A binder for this site on the META domain-containing protein from Brevibacterium faces a mixed chemical problem. Short strands and their flanking loops present aromatic and aliphatic side chains among acids, arginines and exposed backbone, so covering the nonpolar surface also means accommodating its polar neighbours.

Target sequence: MESSQQPTTQEPRSIVGTWGSDEKSHPYLTFSADGRVEGTDGCNGIFTSYEQTNDGAELEPYISTRRACVGIDPWLKDVTRVAMNGDELVAYSGSDRLGVLKREGDTPGPVHS

The binder is a nanobody, and both chains are numbered sequentially.

Starting sequence: QVQLQESGGGLEQPGGSLRLSCATSGVTFPVYASGWYRQAPGKQRELVATFFISGRTDYADFVEGRFTISRDNAKNTVYLQMNGLRPEDTAVYYCHAIYIDVSIKKVYEYWGQGTQVTVSS

Folding the sequences together gives this model.
């Protein structure tokens, strides 16, 4: 009920856009409006689709790239769901809390050509 | 029937250069990641470089700035420019691509048949 208050008629707290960390490896997830997720855990890619939930998204099983990384903690690895909390996106693997990403933009990540 | 076709492999001298190409056919959709793996005799296949749809590029540590991955969307082709070649770069290089089918919520990966790169010792 309280969460229905709309400061400035702020657009719904959409999952769509890019959420990342300012770590050197820059893990991120980009949620597209068409239901795709792409990103990286800082070491290997994360590519799948998602189902929107009340407060975030559940990720379908995904394929990743496969390299070994030295000096990178790929804490976002095995993420299965995320939950929005303001400008933070809390990532989970099942019931395990993995960490937090910050909103970097409301649009999908840069489209390269 | 997505198909990946590599080209550009061959024999080169240490310090030389090669440009690998991977043309993608049979797609009606953008790939979400393109990349190159390599496999030397008796070794496991290992990632060389990835080009993400976002424009990010990642390289294995052994690349050490010598290789550059790029993509030409108009040609549906990903490239690996290989400079400063060393004998240990000798391997079969495989193109790799990832596709997300949102309509059935499935993710797929595709592999090329491989192209041989040989760097004389």
């Amino acid at each position: 009920m309280e969460s229905s208050q709309q400061p400035t008629t702020q657009e719904p707290r959409s999952i769509v856009g890019t959420w990342g960390s300012d770590e050197k490896s820059h893990p991120y997830l980009t949620f597209s409006a068409d239901g795709r997720v792409e990103g990286t855990d800082g070491c290997n890619g994360i590519f799948t689709s998602y189902e929107q939930t009340n407060d975030g998204a559940e990720l379908e099983p995904y394929i990743s790239t496969r390299r070994a990384c030295v000096g990178i903690d790929p804490w976002l690895k095995d993420v299965t769901r995320v939950a929005m909390n303001g400008d933070e996106l809390v990532a989970y693997s099942g019931s395990d809390r993995l960490g937090v990403l910050k909103r970097e933009g409301d649009t999908p990540g840069p489209v390269h050509s | 029937q997505v198909q990946l076709q590599e080209s550009g492999g061959g024999l080169e001298q240490p310090g030389g250069s090669l440009r690998l190409s991977c043309a993608t056919s049979g797609v009606t959709f953008p790939v979400y990641a393109s990349g190159w793996y390599r496999q030397a005799p008796g070794k496991q296949r290992e990632l060389v470089a990835t080009f993400f749809i976002s424009g990010r590029t990642d390289y294995a540590d052994f690349v050490e700035g010598r290789f550059t991955i790029s993509r030409d969307n108009a040609k549906n082709t990903v490239y690996l420019q290989m400079n400063g070649l060393r004998p240990e770069d000798t391997a079969v290089y495989y193109c790799h691509a990832i596709y997300i089918d949102v309509s059935i919520k499935k993710v797929y990966e595709y592999w090329g048949q491989g192209t041989q790169v040989t760097v004389s010792s």

All structures and binding changes here come from computation, not experiment. Each trial mutates the working design, the best binder up to that point.

## Trial 1: S54D/R56L

Relative to the starting design, S54D/R56L makes the nanobody a far poorer predicted binder. In CDR2, S54 had hydrogen-bonded to target Y28, while R56 bonded to the backbone of target S25 and H26 and lay against T40. The variant has no reliable pose. Leucine cannot replace arginine's hydrogen bonds, but either mutation could be responsible.

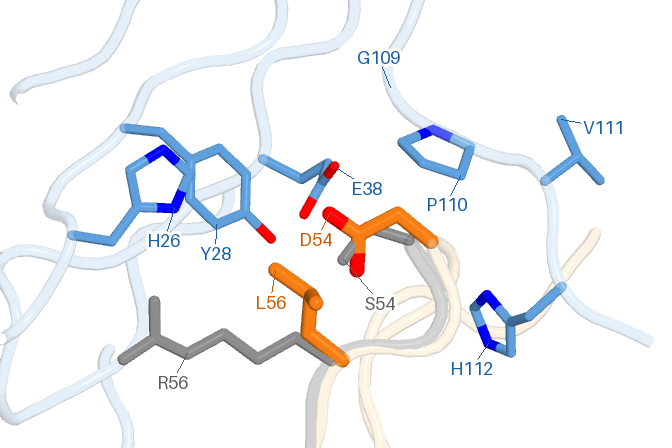
S54D/R56L laid onto the earlier pose near target H26, Y28 and E38, with old side chains gray, new ones orange and target residues blue. In every panel, a dashed line is a polar contact in that particular model; the discussion ignores those that don't recur across predictions.

## Trial 2: I100A

Variant I100A is computed to be affinity-enhancing. In CDR3, I100 had touched target R36, F47 and T48 and made a backbone hydrogen bond to R36; alanine only grazes R36. Elsewhere, binder L47 and T50 pick up target T65, while binder Y32 and V102 each lose a contact. The gain is not obvious from these changes, though branched isoleucine may have fitted awkwardly. I100A enters the working design.

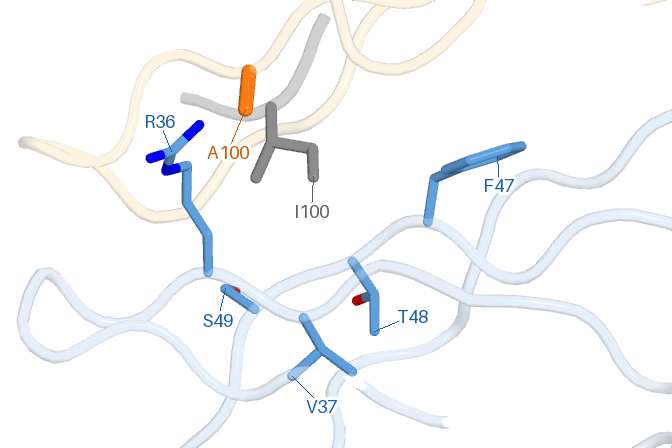
I100A beside target R36, F47 and T48.

## Trial 3: I53R

Set I53R against the working design, and the variant is predicted to bind far more weakly. The CDR2 isoleucine had rested on target E38. Arginine might have paired with that acid, but it settles against target R36 instead, where repulsion between like charges is the likely cost.

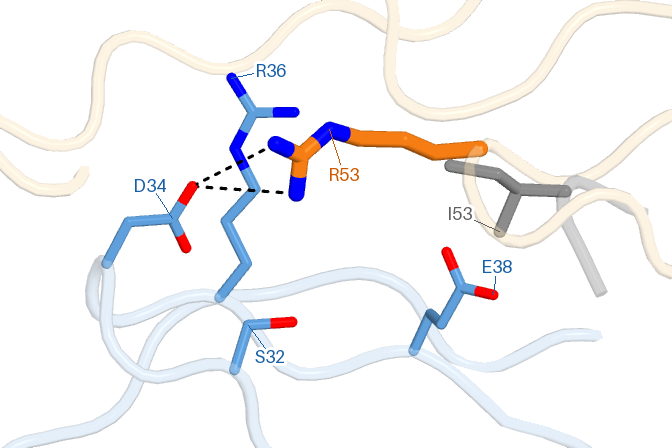
I53R near target R36 and E38.

## Trial 4: Y32L/V102A

With Y32L/V102A, binding would be expected to improve. In CDR1, Y32 had spread over target R36, F47 and T48, hydrogen-bonding to the T48 backbone; leucine touches just F47. In CDR3, position 102 moves from target R36 to D34, and binder A100 closes in on R36. Smaller side chains may let the loops seat more comfortably, although neither can be credited separately. Both are carried forward.

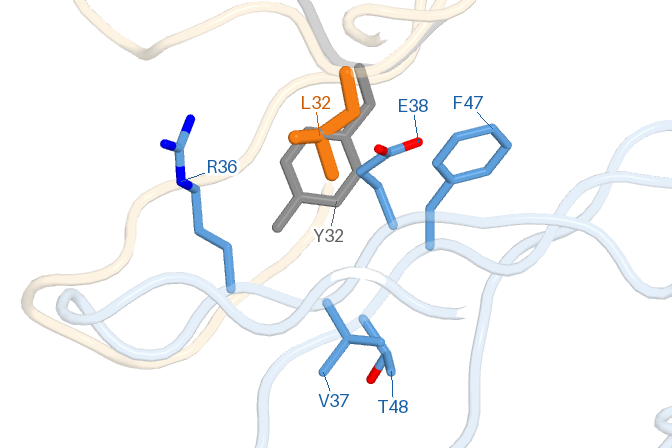
Y32L beside target R36, F47 and T48.

## Trial 5: L32M

L32M weakens predicted binding to the target. Methionine keeps leucine's contact with target F47 and reaches on to R36 and E38. The extra reach brings no benefit, perhaps because a flexible, nonpolar chain is a poor partner for those charged residues.

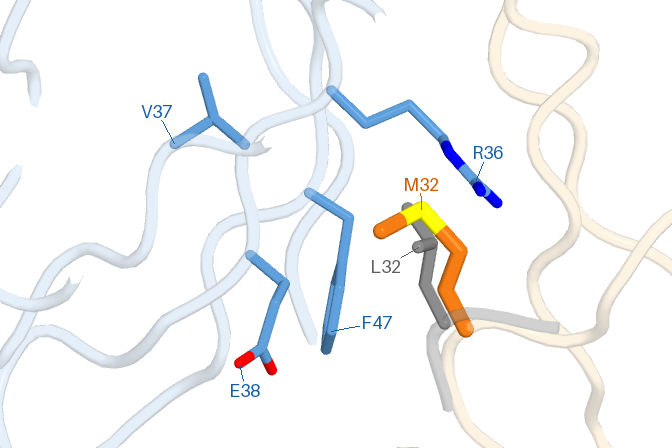
L32M beside target R36, E38 and F47.

## Trial 6: A102V/V107D

Modelled engagement of the target by the A102V/V107D variant falls sharply, leaving no dependable pose. A102 had touched target D34, and V107, also in CDR3, had covered target F47, T48 and I63. Valine at 102 was accommodated in earlier designs, so I suspect the cost of pressing a carboxylate into that largely nonpolar patch.

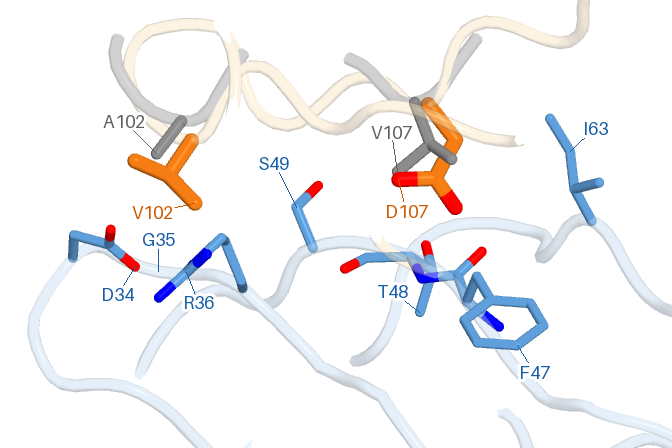
A102V/V107D laid onto the earlier pose near target D34, F47, T48 and I63.

## Trial 7: K105R/V107L

Compared with the working design, K105R/V107L is predicted to be a much poorer binder. K105 in CDR3 had hydrogen-bonded through its backbone to target S49, bonded to the Y50 backbone and formed a salt bridge with E51. Arginine merely brushes all three. L107 keeps valine's partners, but binder A102 leaves target D34. The lost polar bonds could explain the drop, whichever mutation displaces them.

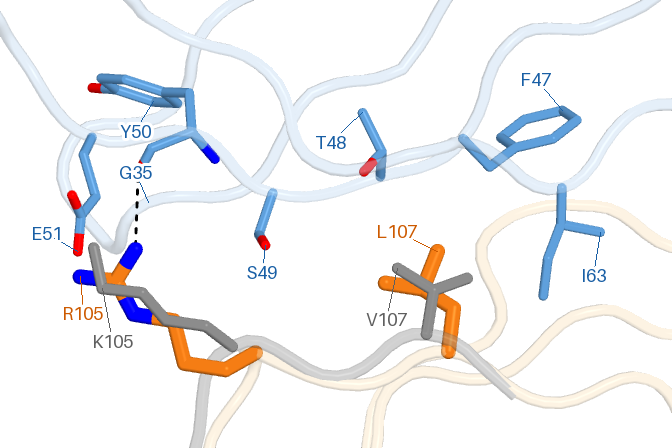
K105R/V107L along target F47, S49, Y50, E51 and I63.

## Trial 8: L32S/K105Y

Variant L32S/K105Y comes out as strongly affinity-lowering in the prediction, and its placement on the target is uncertain. Serine offers little of leucine's nonpolar surface to target F47, and tyrosine cannot form lysine's salt bridge with target E51. Either loss could matter.

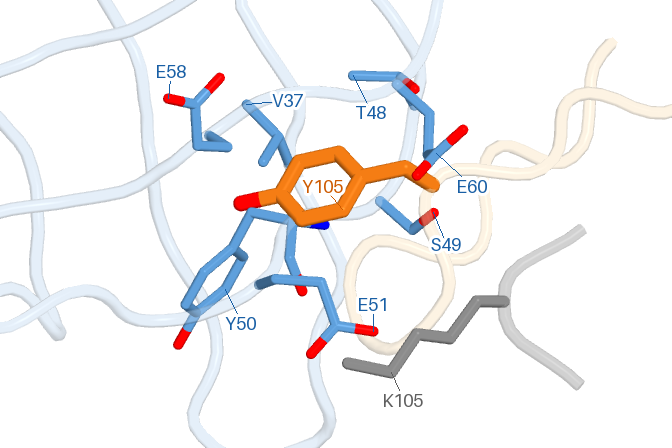
K105Y laid onto the earlier pose near target S49, Y50 and E51.

## Trial 9: P30S/R56K

Next to the working design, P30S/R56K is expected to bind much more weakly. Serine keeps the CDR1 proline's contact with target R36. Lysine, however, finds no stable partner where R56 had held the target S25 and H26 backbone and T40. Binder F52 also loses T40, and S54 its bond to target Y28. Charge alone seems a poor substitute for arginine's several hydrogen-bond donors, though P30S may contribute.

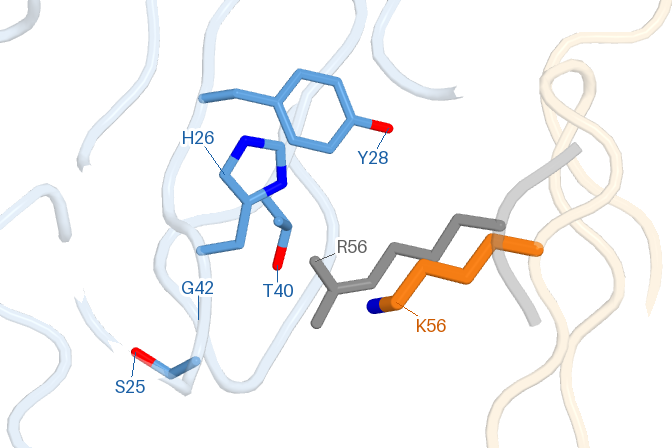
R56K near target S25, H26 and T40.

## Trial 10: F52I

If F52I were made, binding would be severely compromised, according to the model. The CDR2 phenylalanine had lain across target T40, G45 and F47; isoleucine touches E38 and F47. Its neighbours rearrange: binder I53 loses target E38, S54 loses Y28, and R56 trades the S25 backbone for Y28. A flat ring probably fits over the glycine and steadies the loop as a branched chain cannot.

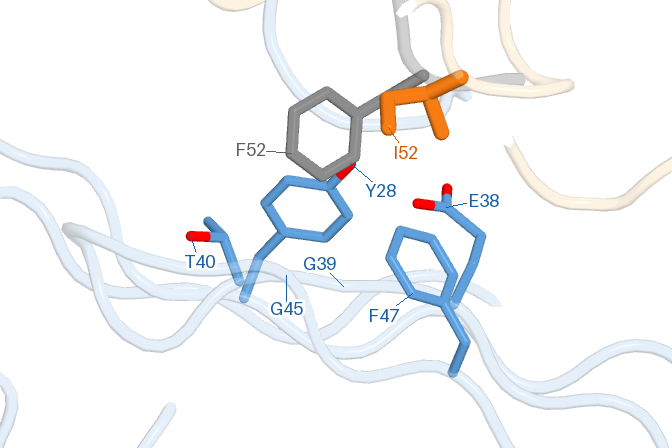
F52I beside target E38, T40, G45 and F47.

## Trial 11: L32F/T50I

L32F/T50I reduces computed binding. F32 extends from target F47 to R36, V37, E38 and T48, while position 50 in CDR2 goes from skimming target T65 to touching F47. Framework L47 gains contacts with target T65 and R66, but binder F52 slips off T40 and G45. Added bulk around target F47 may push that ring out of place.

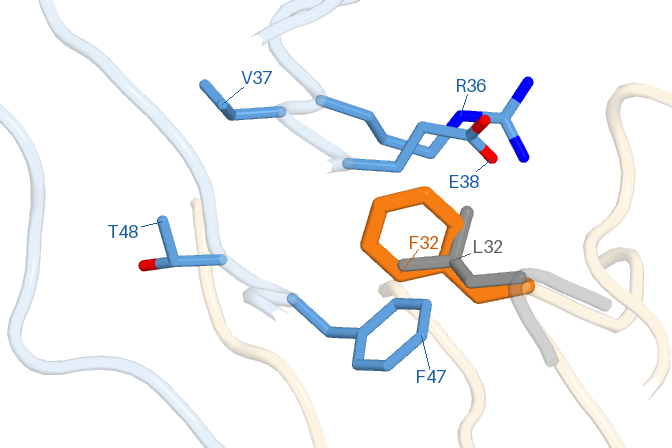
L32F beside target R36, V37, E38, F47 and T48.

## Trial 12: F52L/K105R

Predicted engagement by the F52L/K105R variant drops steeply. Of phenylalanine's target partners, leucine keeps only F47, and CDR2 loses its hold on E38, Y28 and the S25 backbone, much as with F52I. R105 forms salt bridges with target E51 and E60 but gives up the bonds to S49 and Y50. The missing ring is a plausible culprit, though not an isolated one.

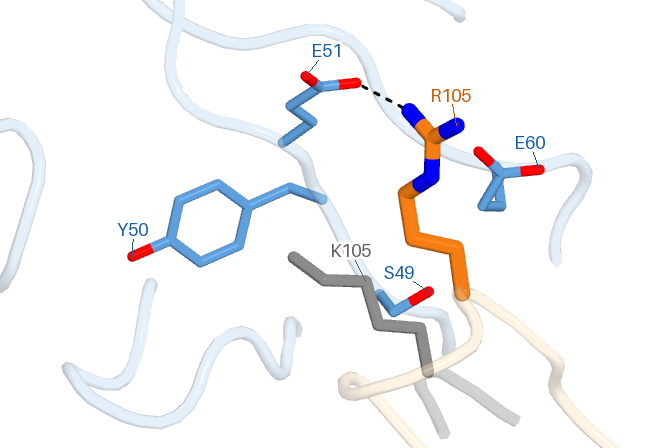
K105R near target S49, Y50, E51 and E60.

## Trial 13: T50H/H96Q

Relative to the working design, T50H/H96Q makes a far poorer binder in the model. Histidine at 50 rests on target T65, which threonine had hardly reached, and position 96 in CDR3 exchanges a faint contact with target R66 for one with S64. These small shifts do not explain so large a loss.

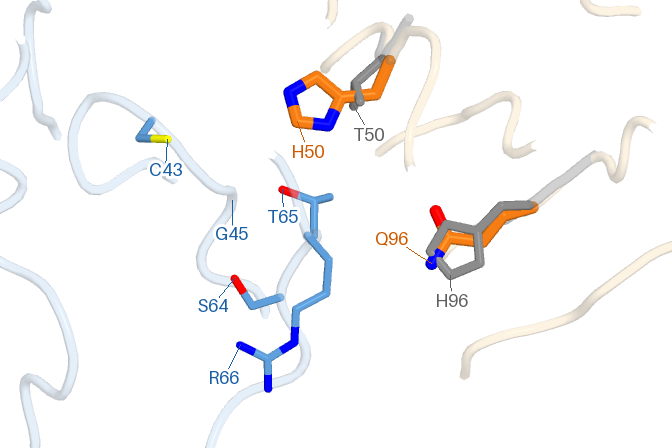
T50H/H96Q near target S64, T65 and R66.

## Trial 14: P30S/K105R

Variant P30S/K105R is predicted to lower affinity substantially. Serine retains little of proline's contact with target R36. R105 keeps the hydrogen bonds to target S49 and Y50 but misses E51, and binder D58 loses its salt bridge with target R67. In none of its three pairings does arginine reproduce all of lysine's interactions, suggesting that geometry matters here as well as charge.

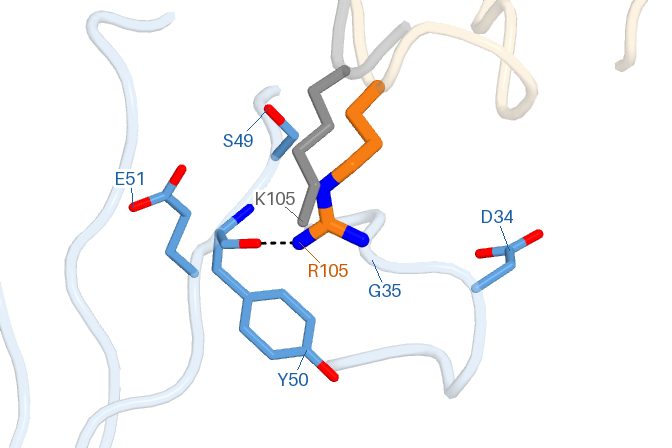
K105R beside target S49, Y50 and E51.

## Trial 15: F52Y/A100Y

Weigh F52Y/A100Y against the working design, and the variant is predicted to bind more tightly. Y52 preserves the ring contacts with target T40, G45 and F47 and adds a hydrogen bond to the G45 backbone. Where alanine touched only target R36, Y100 lies against D34 and R36 and bonds to the backbone of both. Binder K105 loses its bond to target Y50. Both tyrosines plausibly help by combining packing with backbone recognition, but their shares are unknown. The pair joins the working design.

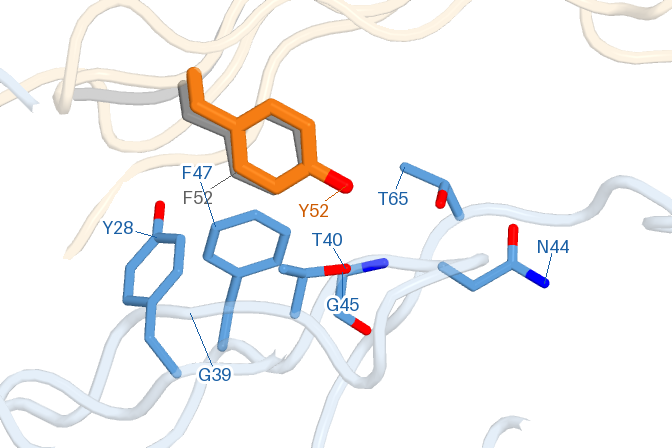
F52Y beside target T40, G45 and F47.

## Trial 16: D58R/Y108N

With D58R/Y108N, expected binding would suffer badly. D58 in CDR2 had formed a salt bridge with target R67; arginine reverses the charge and makes only glancing contacts. Binder S54 and R56 also lose bonds to target Y28 and S25. Position 108 in CDR3 stays marginal to target I63, so the charge reversal is the more evident explanation, without excluding Y108N.

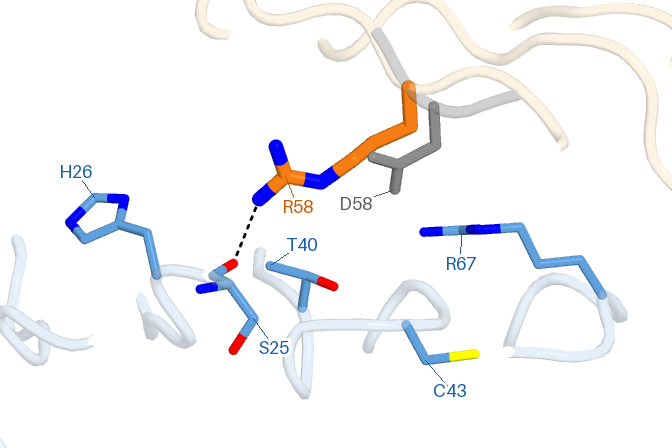
D58R near target S25, T40 and R67.

## Trial 17: Y100W/V107F

Y100W/V107F greatly weakens modelled binding. Tryptophan touches more of the target, adding G35 and S49, but replaces tyrosine's two backbone bonds with a bond to D34. F107 keeps target F47 and T48 while swapping I63 for R36, and binder K105 loses target E51. Two enlarged side chains may distort CDR3.

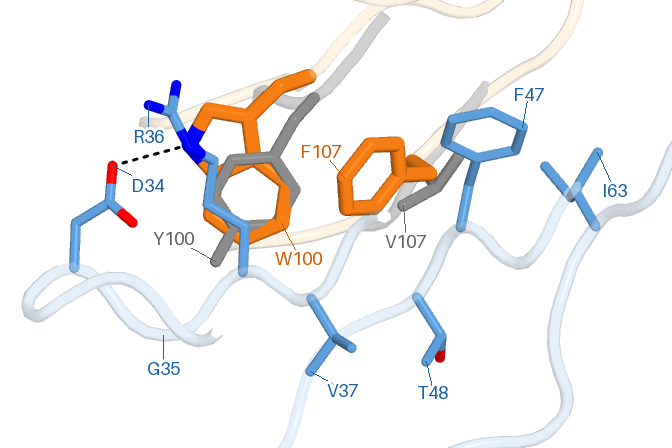
Y100W/V107F near target D34, R36, F47 and I63.

## Trial 18: S54K/E109Y

Engagement by the S54K/E109Y variant wanes markedly in the prediction. Lysine abandons serine's hydrogen bond to target Y28 and reaches to target P108. In CDR3, Y109 bonds to the backbone of target I63, which glutamate had simply touched, while binder I98 and V107 both lose I63. New bonds appear elsewhere, including binder Y52 to target T40, but apparently do not compensate.

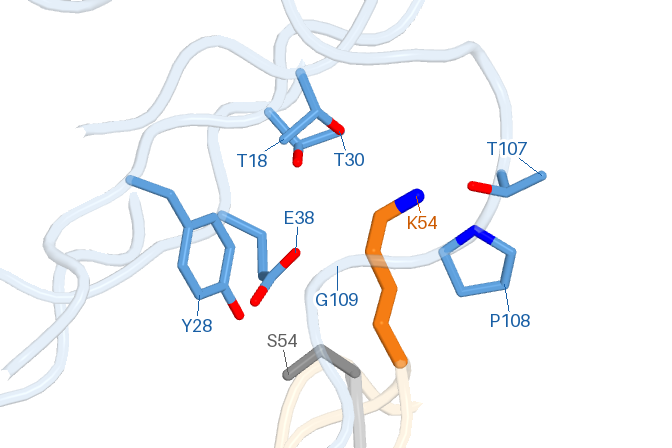
S54K near target Y28 and P108.

## Trial 19: R56H

Against the working design, R56H gives a poorer predicted binder. Arginine had bonded to the backbone of target S25, H26 and G42 and rested on T40; histidine only grazes Y28. Those bonds seem to need arginine's reach and to outweigh its proximity to the positive target R67.

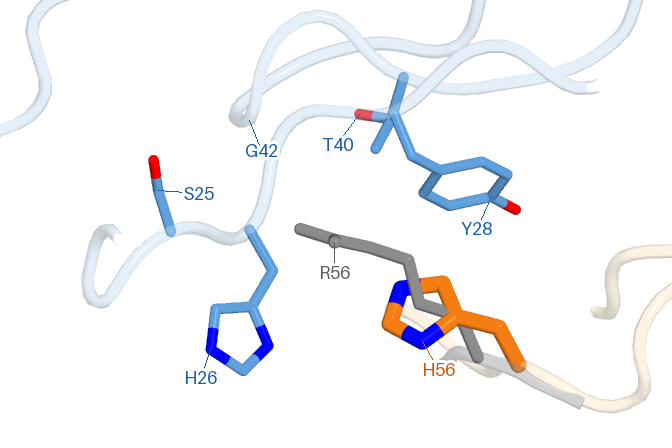
R56H near target S25, H26, Y28, T40 and G42.

## What the target asks of a binder

The best design is that of trial 15, carrying Y32L/F52Y/I100Y/V102A. It has a confidently modelled interface and is predicted to bind far better than the start.

Final sequence: QVQLQESGGGLEQPGGSLRLSCATSGVTFPVLASGWYRQAPGKQRELVATFYISGRTDYADFVEGRFTISRDNAKNTVYLQMNGLRPEDTAVYYCHAIYYDASIKKVYEYWGQGTQVTVSS

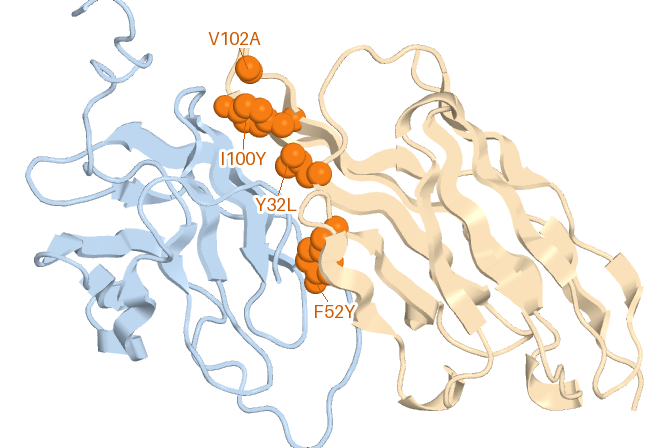
The final complex, with the target pale blue, the binder pale orange and the side chains that differ from the start as orange spheres.

The predictions favor a nonpolar cover for target F47 and I63, built from binder L32, A33, I98 and V107, with an aromatic ring at 52 spanning target T40, G45 and F47. Tyrosines at 52 and 100, tested together, add hydrogen bonds to the target backbone, and a small alanine sits at 102.

Around this core, they favor keeping binder S54 for target Y28, R56 for the backbone of S25, H26 and G42, D58 for R67 and K105 for E51, although only R56 is tested alone. Binder Y37 and Y59 hold target R66 and R67 through backbone bonds.

They disfavor arginine at 53 beside target R36, aliphatic residues at 52 and methionine at 32. Less certainly, they argue against charge or extra bulk at 107 and against swapping lysine and arginine at 56 or 105. Extra contacts seldom help when they displace these interactions.